# Designing a minibinder for a Pseudoalteromonas protein

The target is a glycogen debranching enzyme N-terminal domain-containing protein from an unclassified Pseudoalteromonas, and the sequence used here may be a single domain of it. Its binding site spans several strands, neighbouring loops and part of a helix, mixing hydrophobic side chains with polar and charged ones.

Target sequence: MKNLFDNYTSAFNHLDSTAIADNYVIPCAINDSDGKQVYTSYEYLKEKFTVNMESLKTLGYQSAKYKIIKTMPMGEGATAVDISWRVYTTASNIEFKCLYICHLTDLGWKIFSANVYLD

Starting binder, 71 residues: MSAMIEISLKYLDFLKEFLDEEGFYYEIGPVDEDTGTVDVYFGPNPDNPDPDSKGFFFAFFEVNAEILKRE

In silico complex, binder last:
């Protein structure tokens, strides 16, 4: 899980929408700044992240850091990963949590779903 | 509450007015006097508990856009 989220975080820190999308399986389900969405193609997912990265760039995005709160194995091929994010921008910083369901694939662990949540 | 926006205290009144107008559920956390910042926490609205992260990020983006305009 650390390798997946290190790669994912590095992709965000470079504002690299292709590298971000490469951490997902298709189809995937994401509840984030775009609301609740299902992405049924890689091209659609990549476009979503391209728009998101353009918005972050406009806000003076600096970096993000994560902490794994908890992992929960779901058999051998899936794991739930609860993550705390801290995002730094020029004018403000935010913290939020996201629950990920990750699936083991031939290319390693990938994200099947991401759910930002308020608790 | 664990979702939060950390901002300079001088923008707190703007943030509160925006959040009140938009109907967000939030609490004001402690002021950090060393940095002049304040944490504003967001949680599920007990009267409408549908978990929708979209509103939290909308508040973040709008507040940052306004701060950048003023600076």
């Amino acid at each position: 899980m650390k390798n997946l989220f290190d790669n994912y975080t590095s992709a965000f820190n470079h504002l690299d929408s292709t590298a971000i999308a490469d951490n997902y399986v298709i189809p995937c389900a994401i509840n984030d700044s775009d609301g609740k969405q299902v992405y049924t193609s890689y091209e659609y997912l990549k476009e979503k992240f391209t728009v998101n990265m353009e918005s972050l760039k406009t806000l003076g995005y600096q970096s993000a850091k994560y902490k794994i709160i908890k992992t929960m194995p779901m058999g051998e091929g899936a794991t739930a990963v609860d993550i705390s994010w801290r995002v730094y921008t020029t004018a403000s910083n935010i913290e939020f949590k996201c629950l990920y369901i990750c699936h083991l694939t031939d290319l390693g662990w990938k994200i099947f779903s991401a759910n930002v949540y308020l608790d | 509450m664990s979702a939060m926006i950390e901002i300079s205290l001088k923008y707190l009144d703007f943030l509160k007015e925006f959040l009140d107008e938009e109907g967000f559920y939030y609490e004001i956390g402690p002021v950090d006097e060393d940095t002049g910042t304040v944490d504003v926490y967001f949680g599920p609205n007990p009267d409408n508990p549908d978990p929708d992260s979209k509103g939290f990020f909308f508040a973040f983006f709008e507040v940052n856009a306004e701060i950048l305009k003023r600076e």

The binder's first strand pairs with the target backbone at Asn93 and Glu95, while its second helix lies across the site. Every structure and outcome here comes from prediction, and none has been measured.

Each design is made from the best so far, called the working design, and compared with it. Mutations are carried forward only when the prediction improves. Target residues are labelled as such, and all others belong to the binder.

## E6D, P51K and F57L

Consider E6D, P51K and F57L, which together worsen predicted binding. The shorter Asp6 keeps its hydrogen bonds to target Asn93 but loses the salt bridge to target Arg86. On the second helix, Leu57 retains target Ser33, Phe96 and Val116 but gives up Asp32 and Ile94. Loop position 51 contributes little before or after. Either shortened side chain could be responsible, and the starting binder remains the working design.

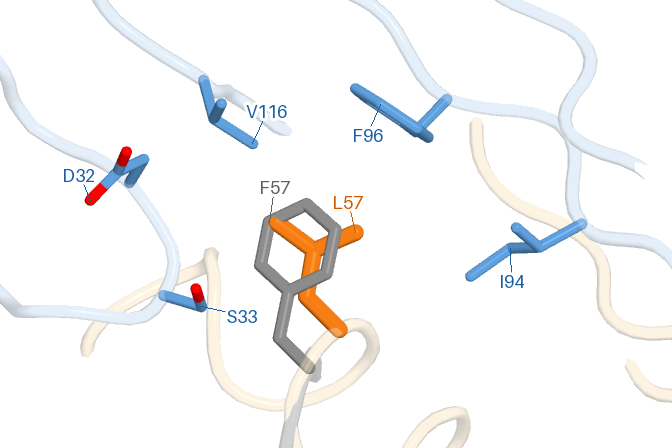
F57L beside target Asp32, Ser33, Ile94, Phe96 and Val116, with the old side chain gray, the new one orange and target residues blue. In every panel, a dashed line is a polar contact in that particular model; a bond that most other predictions lack is treated as absent in the text.

## A65K

The A65K variant is predicted to be beneficial, and it becomes the working design. Position 65, on the second helix, only grazes target Leu59 as either alanine or lysine, so the contacts do not explain the gain.

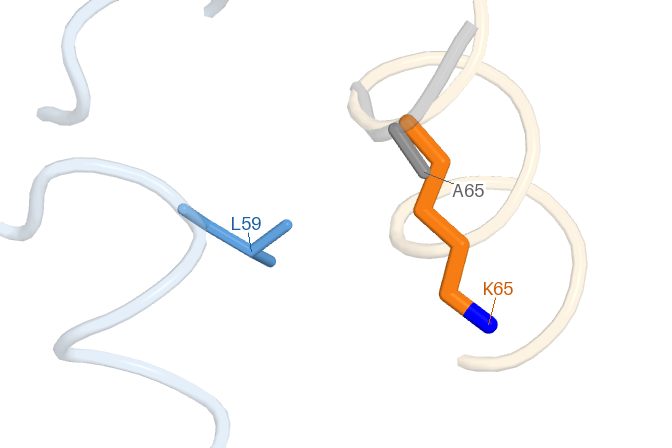
A65K near target Leu59.

## S2Y and F57N

The variant with S2Y and F57N is expected to bind far less tightly, and the model cannot place it reliably. Ser2, near the binder's N-terminus, normally hydrogen-bonds to target Asp119, and tyrosine is much bulkier. Small, polar asparagine is probably a poor substitute for the Phe57 ring against target Ile94, Phe96 and Val116, although the two effects cannot be separated.

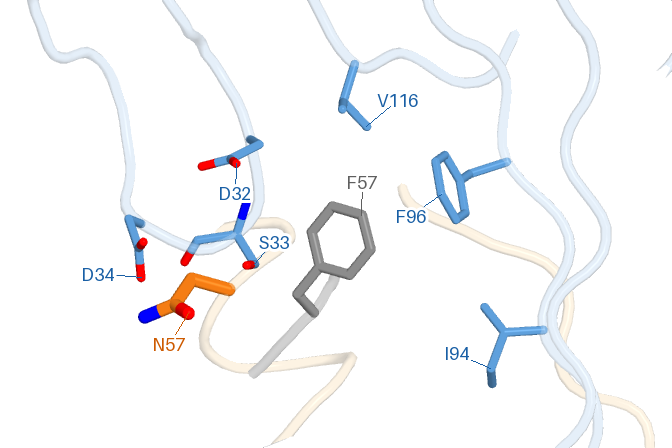
F57N with target Asp32, Ser33, Asp34, Ile94, Phe96 and Val116.

## S53A

Judged against the working design, S53A improves predicted binding and is kept. Ser53, on the second helix, donates or accepts side-chain hydrogen bonds at target Asn31 and the Val116 backbone. Alanine loses these but preserves its backbone bond to target Asn31 and its packing against Asp32 and Val116. Those bonds may not repay the cost of burying a hydroxyl, and alanine also favors helices.

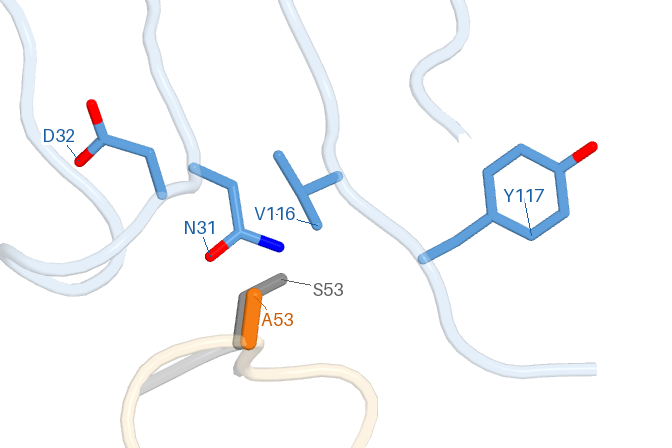
S53A among target Asn31, Asp32, Val116 and Tyr117.

## M4K and A53L

With M4K and A53L, modelled affinity falls sharply. Lys4 preserves the strand pairing and adds a salt bridge to target Glu95, but brings positive charge close to target Arg86. Leu53 touches more of the target, now including Leu118, yet loses the backbone bond to target Asn31. Repulsion, crowding or both may outweigh the added contacts.

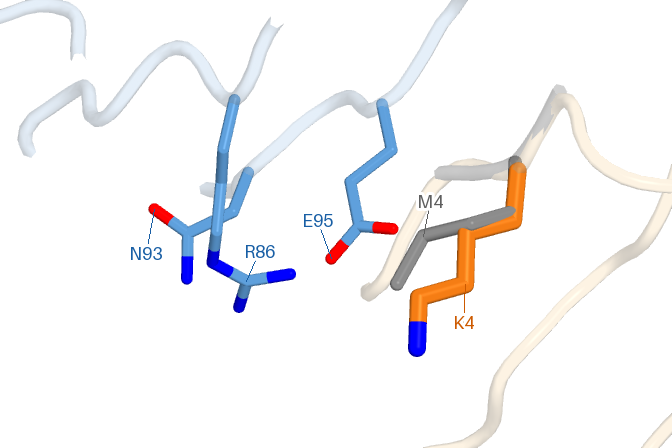
M4K beside target Arg86, Asn93 and Glu95.

## F42V, K54R and L68F

The combination of F42V, K54R and L68F tends to worsen binding in the model. Near the end of the second helix, Leu68 rests against target Leu59, Thr90 and Ala91, whereas Phe68 merely brushes target Thr58. Arg54 adds target Asp34 to its contact with Gly35, and position 42, on the third strand, remains marginal. The lost packing at 68 is a plausible cause.

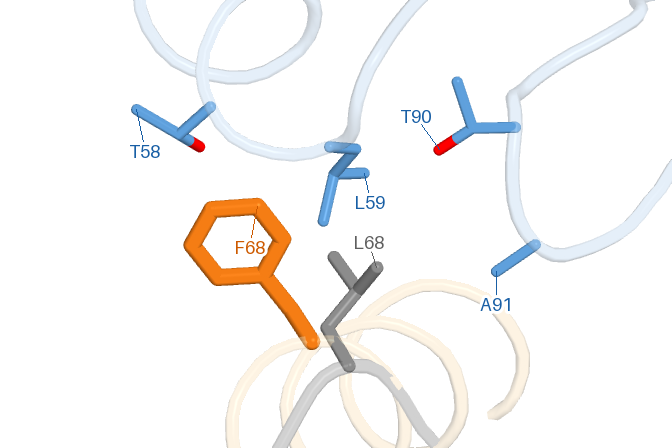
L68F with target Thr58, Leu59, Thr90 and Ala91.

## F18L and F56M

The predicted verdict on F18L with F56M is favorable, and both are carried forward. Position 18, on the first helix, has no lasting target contact in either form. Met56 stays against target Ile94 and Phe96 but releases Leu118, which Phe24 and Phe42 now reach. Flexible methionine may let the surrounding groups settle more closely, though an internal effect of Leu18 is also possible.

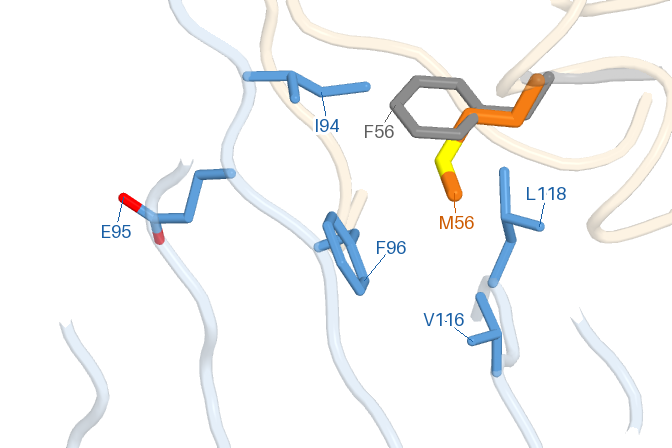
F56M near target Ile94, Glu95, Phe96, Val116 and Leu118.

## E6Q, I7V and D50N

The design carrying E6Q, I7V and D50N is computed to bind more tightly and becomes the working design. Gln6 gives up the salt bridge to target Arg86 but still hydrogen-bonds to target Asn93 and now packs against it. Val7 draws back from target Ser92, and loop position 50 has no persistent contact before or after. Elsewhere, Pro51 gains target Leu118. No mutation can be credited alone, but the salt bridge appears dispensable.

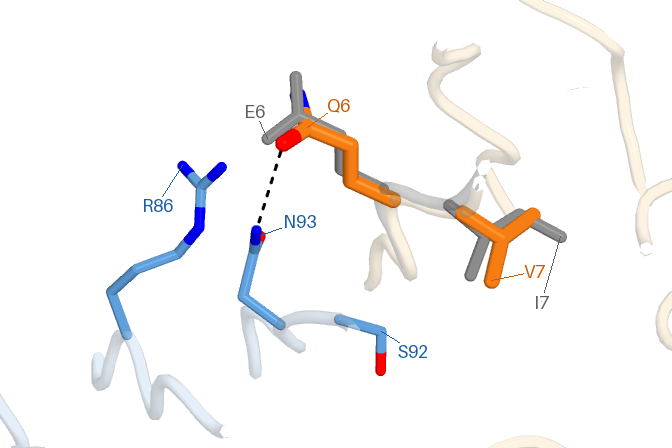
E6Q and I7V beside target Arg86, Ser92 and Asn93.

## F57M and F60K

F57M with F60K greatly diminishes predicted binding, leaving no dependable model of the complex. Both rings are removed from the same face of the helix: Phe57 from target Phe96 and Val116, and Phe60 from target Thr89, Ser92, Asn93 and Ile94. Flexible chains probably cannot reproduce that broad packing, and burying lysine's charge would be costly.

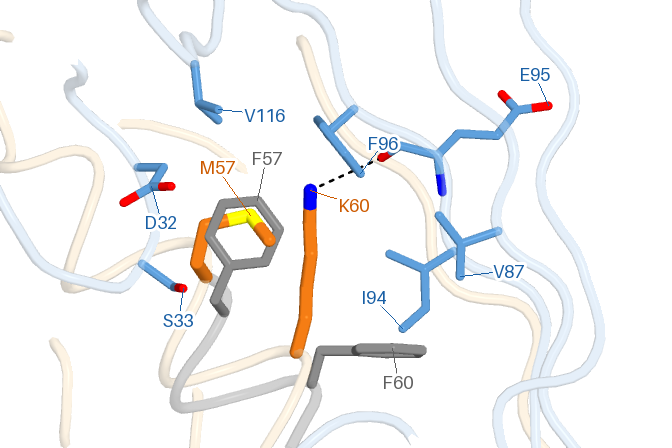
F60K and F57M with target Asp32, Ser33, Val87, Ile94, Glu95, Phe96 and Val116.

## S2G, A53Q and M56S

When S2G, A53Q and M56S are introduced, predicted affinity drops steeply. Gly2 loses the hydrogen bonds to target Asp119, and Gln53 no longer rests on target Val116. Ser56 touches target Leu118 but leaves Ile94 and Phe96, while Phe24 and Phe42 lose their target contacts. Putting polar groups at two hydrophobic contacts probably compounds the loss of the N-terminal anchor.

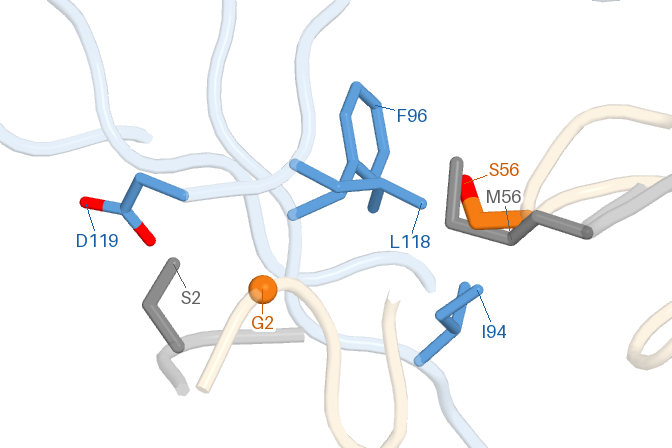
S2G and M56S near target Ile94, Phe96, Leu118 and Asp119, with the old binder laid onto the new pose.

## F60M

Consider F60M, which alone makes predicted binding far worse. Of the target residues that Phe60 covers (Thr89, Ser92, Asn93 and Ile94), methionine retains only Ile94. Its neighbours shift too, with Met56 leaving target Ile94 and Asn64 no longer packing on target Thr89. Hydrophobicity alone seems insufficient here, and the ring's flat shape probably matters.

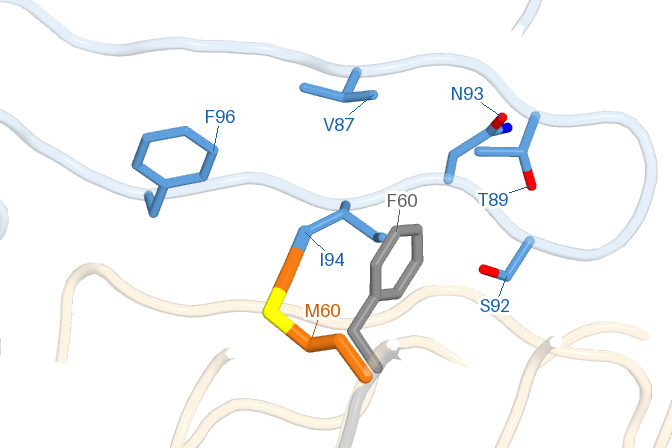
F60M among target Val87, Thr89, Ser92, Asn93, Ile94 and Phe96.

## A53S and R70E

The variant with A53S and R70E is predicted to be detrimental. Ser53 touches target Val116, as alanine does, without recovering its earlier hydrogen bonds, and Ser2 loses some of its hold on target Lys97 and Asp119. Position 70, at the helix end, stays off the target. The result agrees with a preference for Ala53, though the charge reversal may contribute.

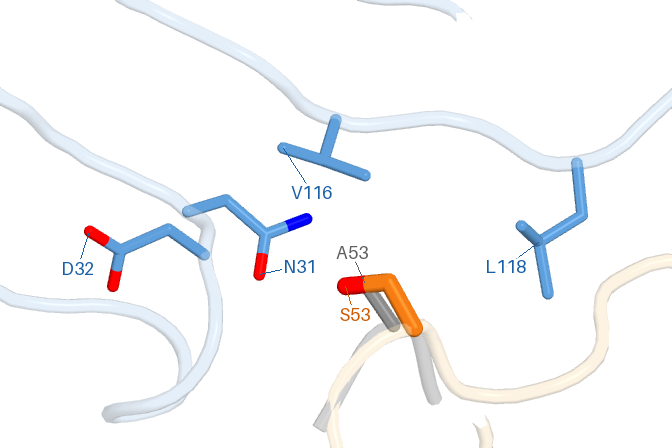
A53S beside target Asn31, Asp32, Val116 and Leu118.

## M1H, P44Y and F57I

With M1H, P44Y and F57I, the binder is expected to bind much less tightly, and its position becomes uncertain. Met1 scarcely contacts the target, but Pro44 packs from a loop against target Leu118 and Asp119. Tyrosine may disturb that loop, while β-branched isoleucine is unlikely to fill the space Phe57 occupies.

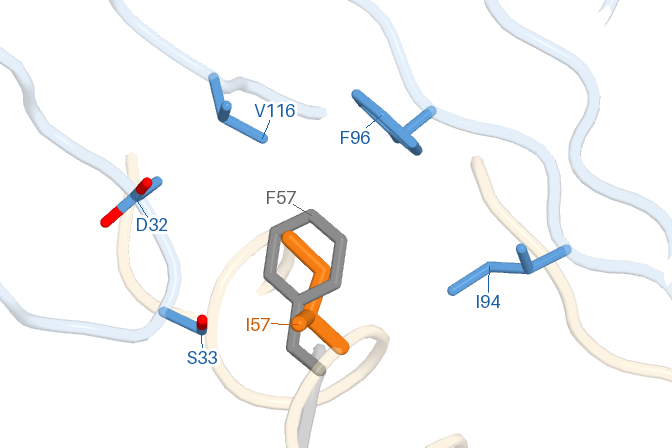
F57I with target Asp32, Ser33, Ile94, Phe96 and Val116.

## M4F, Q6E and F61E

Together, M4F, Q6E and F61E leave predicted binding essentially unchanged and are not kept. Phe4 adds packing against target Arg86, and Glu6 restores the salt bridge to it, both preserving the strand pairing. On the helix, Glu61 keeps target Leu59 but loses Ser33. These positions may be tolerant, or gains and losses may cancel.

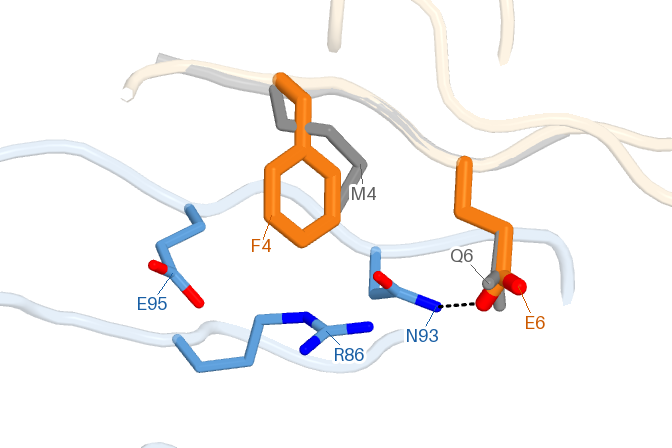
M4F and Q6E beside target Arg86, Asn93 and Glu95.

## F57H

With F57H alone, modelled affinity falls. Histidine keeps only target Ser33, losing Asp32, Phe96 and Val116. A new salt bridge between Asp52 and target Lys36 does not make up the difference. This isolated mutation suggests that a smaller, polar ring cannot stand in for phenylalanine.

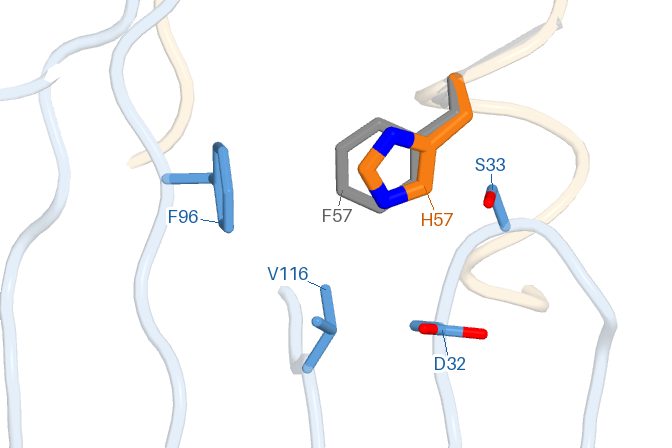
F57H near target Asp32, Ser33, Phe96 and Val116.

## S2H and M4K

The pairing of S2H and M4K tends to weaken predicted binding. His2 loses the hydrogen bonds to target Asp119 and the contact with target Lys97. Lys4 again forms a salt bridge to target Glu95 while sitting close to the like charge of Arg86. Either the lost bonds or the repulsion could account for the decline.

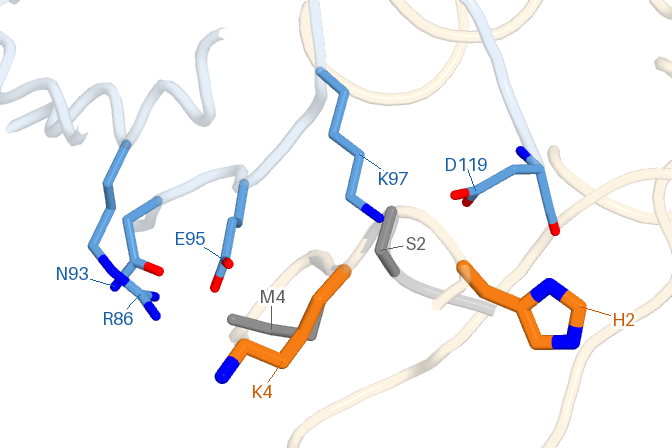
M4K and S2H with target Arg86, Asn93, Glu95, Lys97 and Asp119.

## D52G, M56K and F60L

The prediction for D52G, M56K and F60L is strongly unfavorable, with no trustworthy placement on the target. Asp52 lies in a loop at the fringe of the interface. The likelier causes are Lys56, which would bring charge against target Ile94 and Phe96, and Leu60, which removes the broad ring beside it.

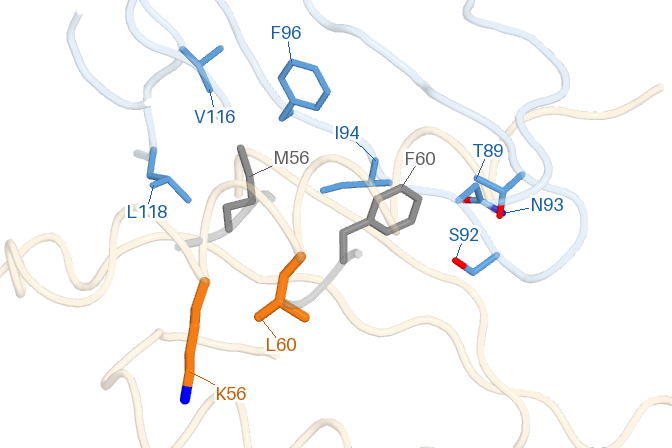
F60L and M56K near target Thr89, Ser92, Asn93, Ile94, Phe96, Val116 and Leu118, with the variant laid onto the earlier design's pose.

## The final design

The best design carries E6Q, I7V, F18L, D50N, S53A, F56M and A65K. It is predicted to bind far better than the starting binder, with a confidently modelled interface.

Final sequence: MSAMIQVSLKYLDFLKELLDEEGFYYEIGPVDEDTGTVDVYFGPNPDNPNPDAKGMFFAFFEVNKEILKRE

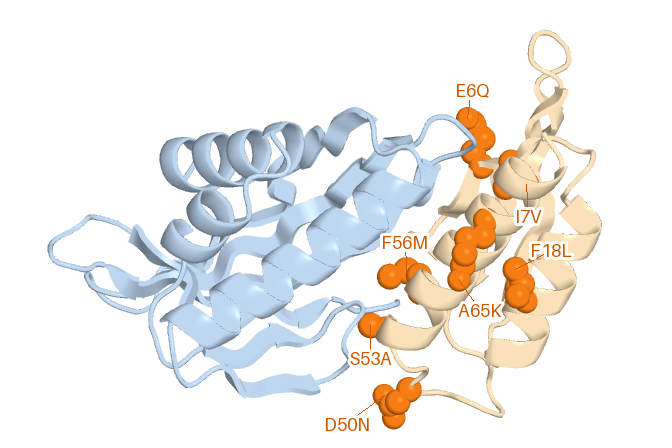
The final complex, with the target pale blue, the binder pale orange and side chains that differ from the start as orange spheres.

## What the target wants

The predictions favor a helix presenting Phe57 to target Phe96 and Val116, and Phe60 to target Ile94 and its neighbours. Every design replacing either ring fares worse, and single mutations confirm this at both positions. Beside them, position 56 suits a hydrophobic chain such as methionine, and position 53 suits small, nonpolar alanine.

Around this core, the favored design pairs residues 4 and 6 with the target backbone at Glu95 and Asn93, without needing a salt bridge to target Arg86. It also keeps Ser2 bonded to target Asp119, Asn64 bonded to target Thr89 and Ser92, and Leu68 against target Leu59.

On the weaker evidence of combined mutations, the predictions discourage replacing Ser2 or placing lysine at 4, larger side chains at 53, polar or charged ones at 56, and phenylalanine at 68.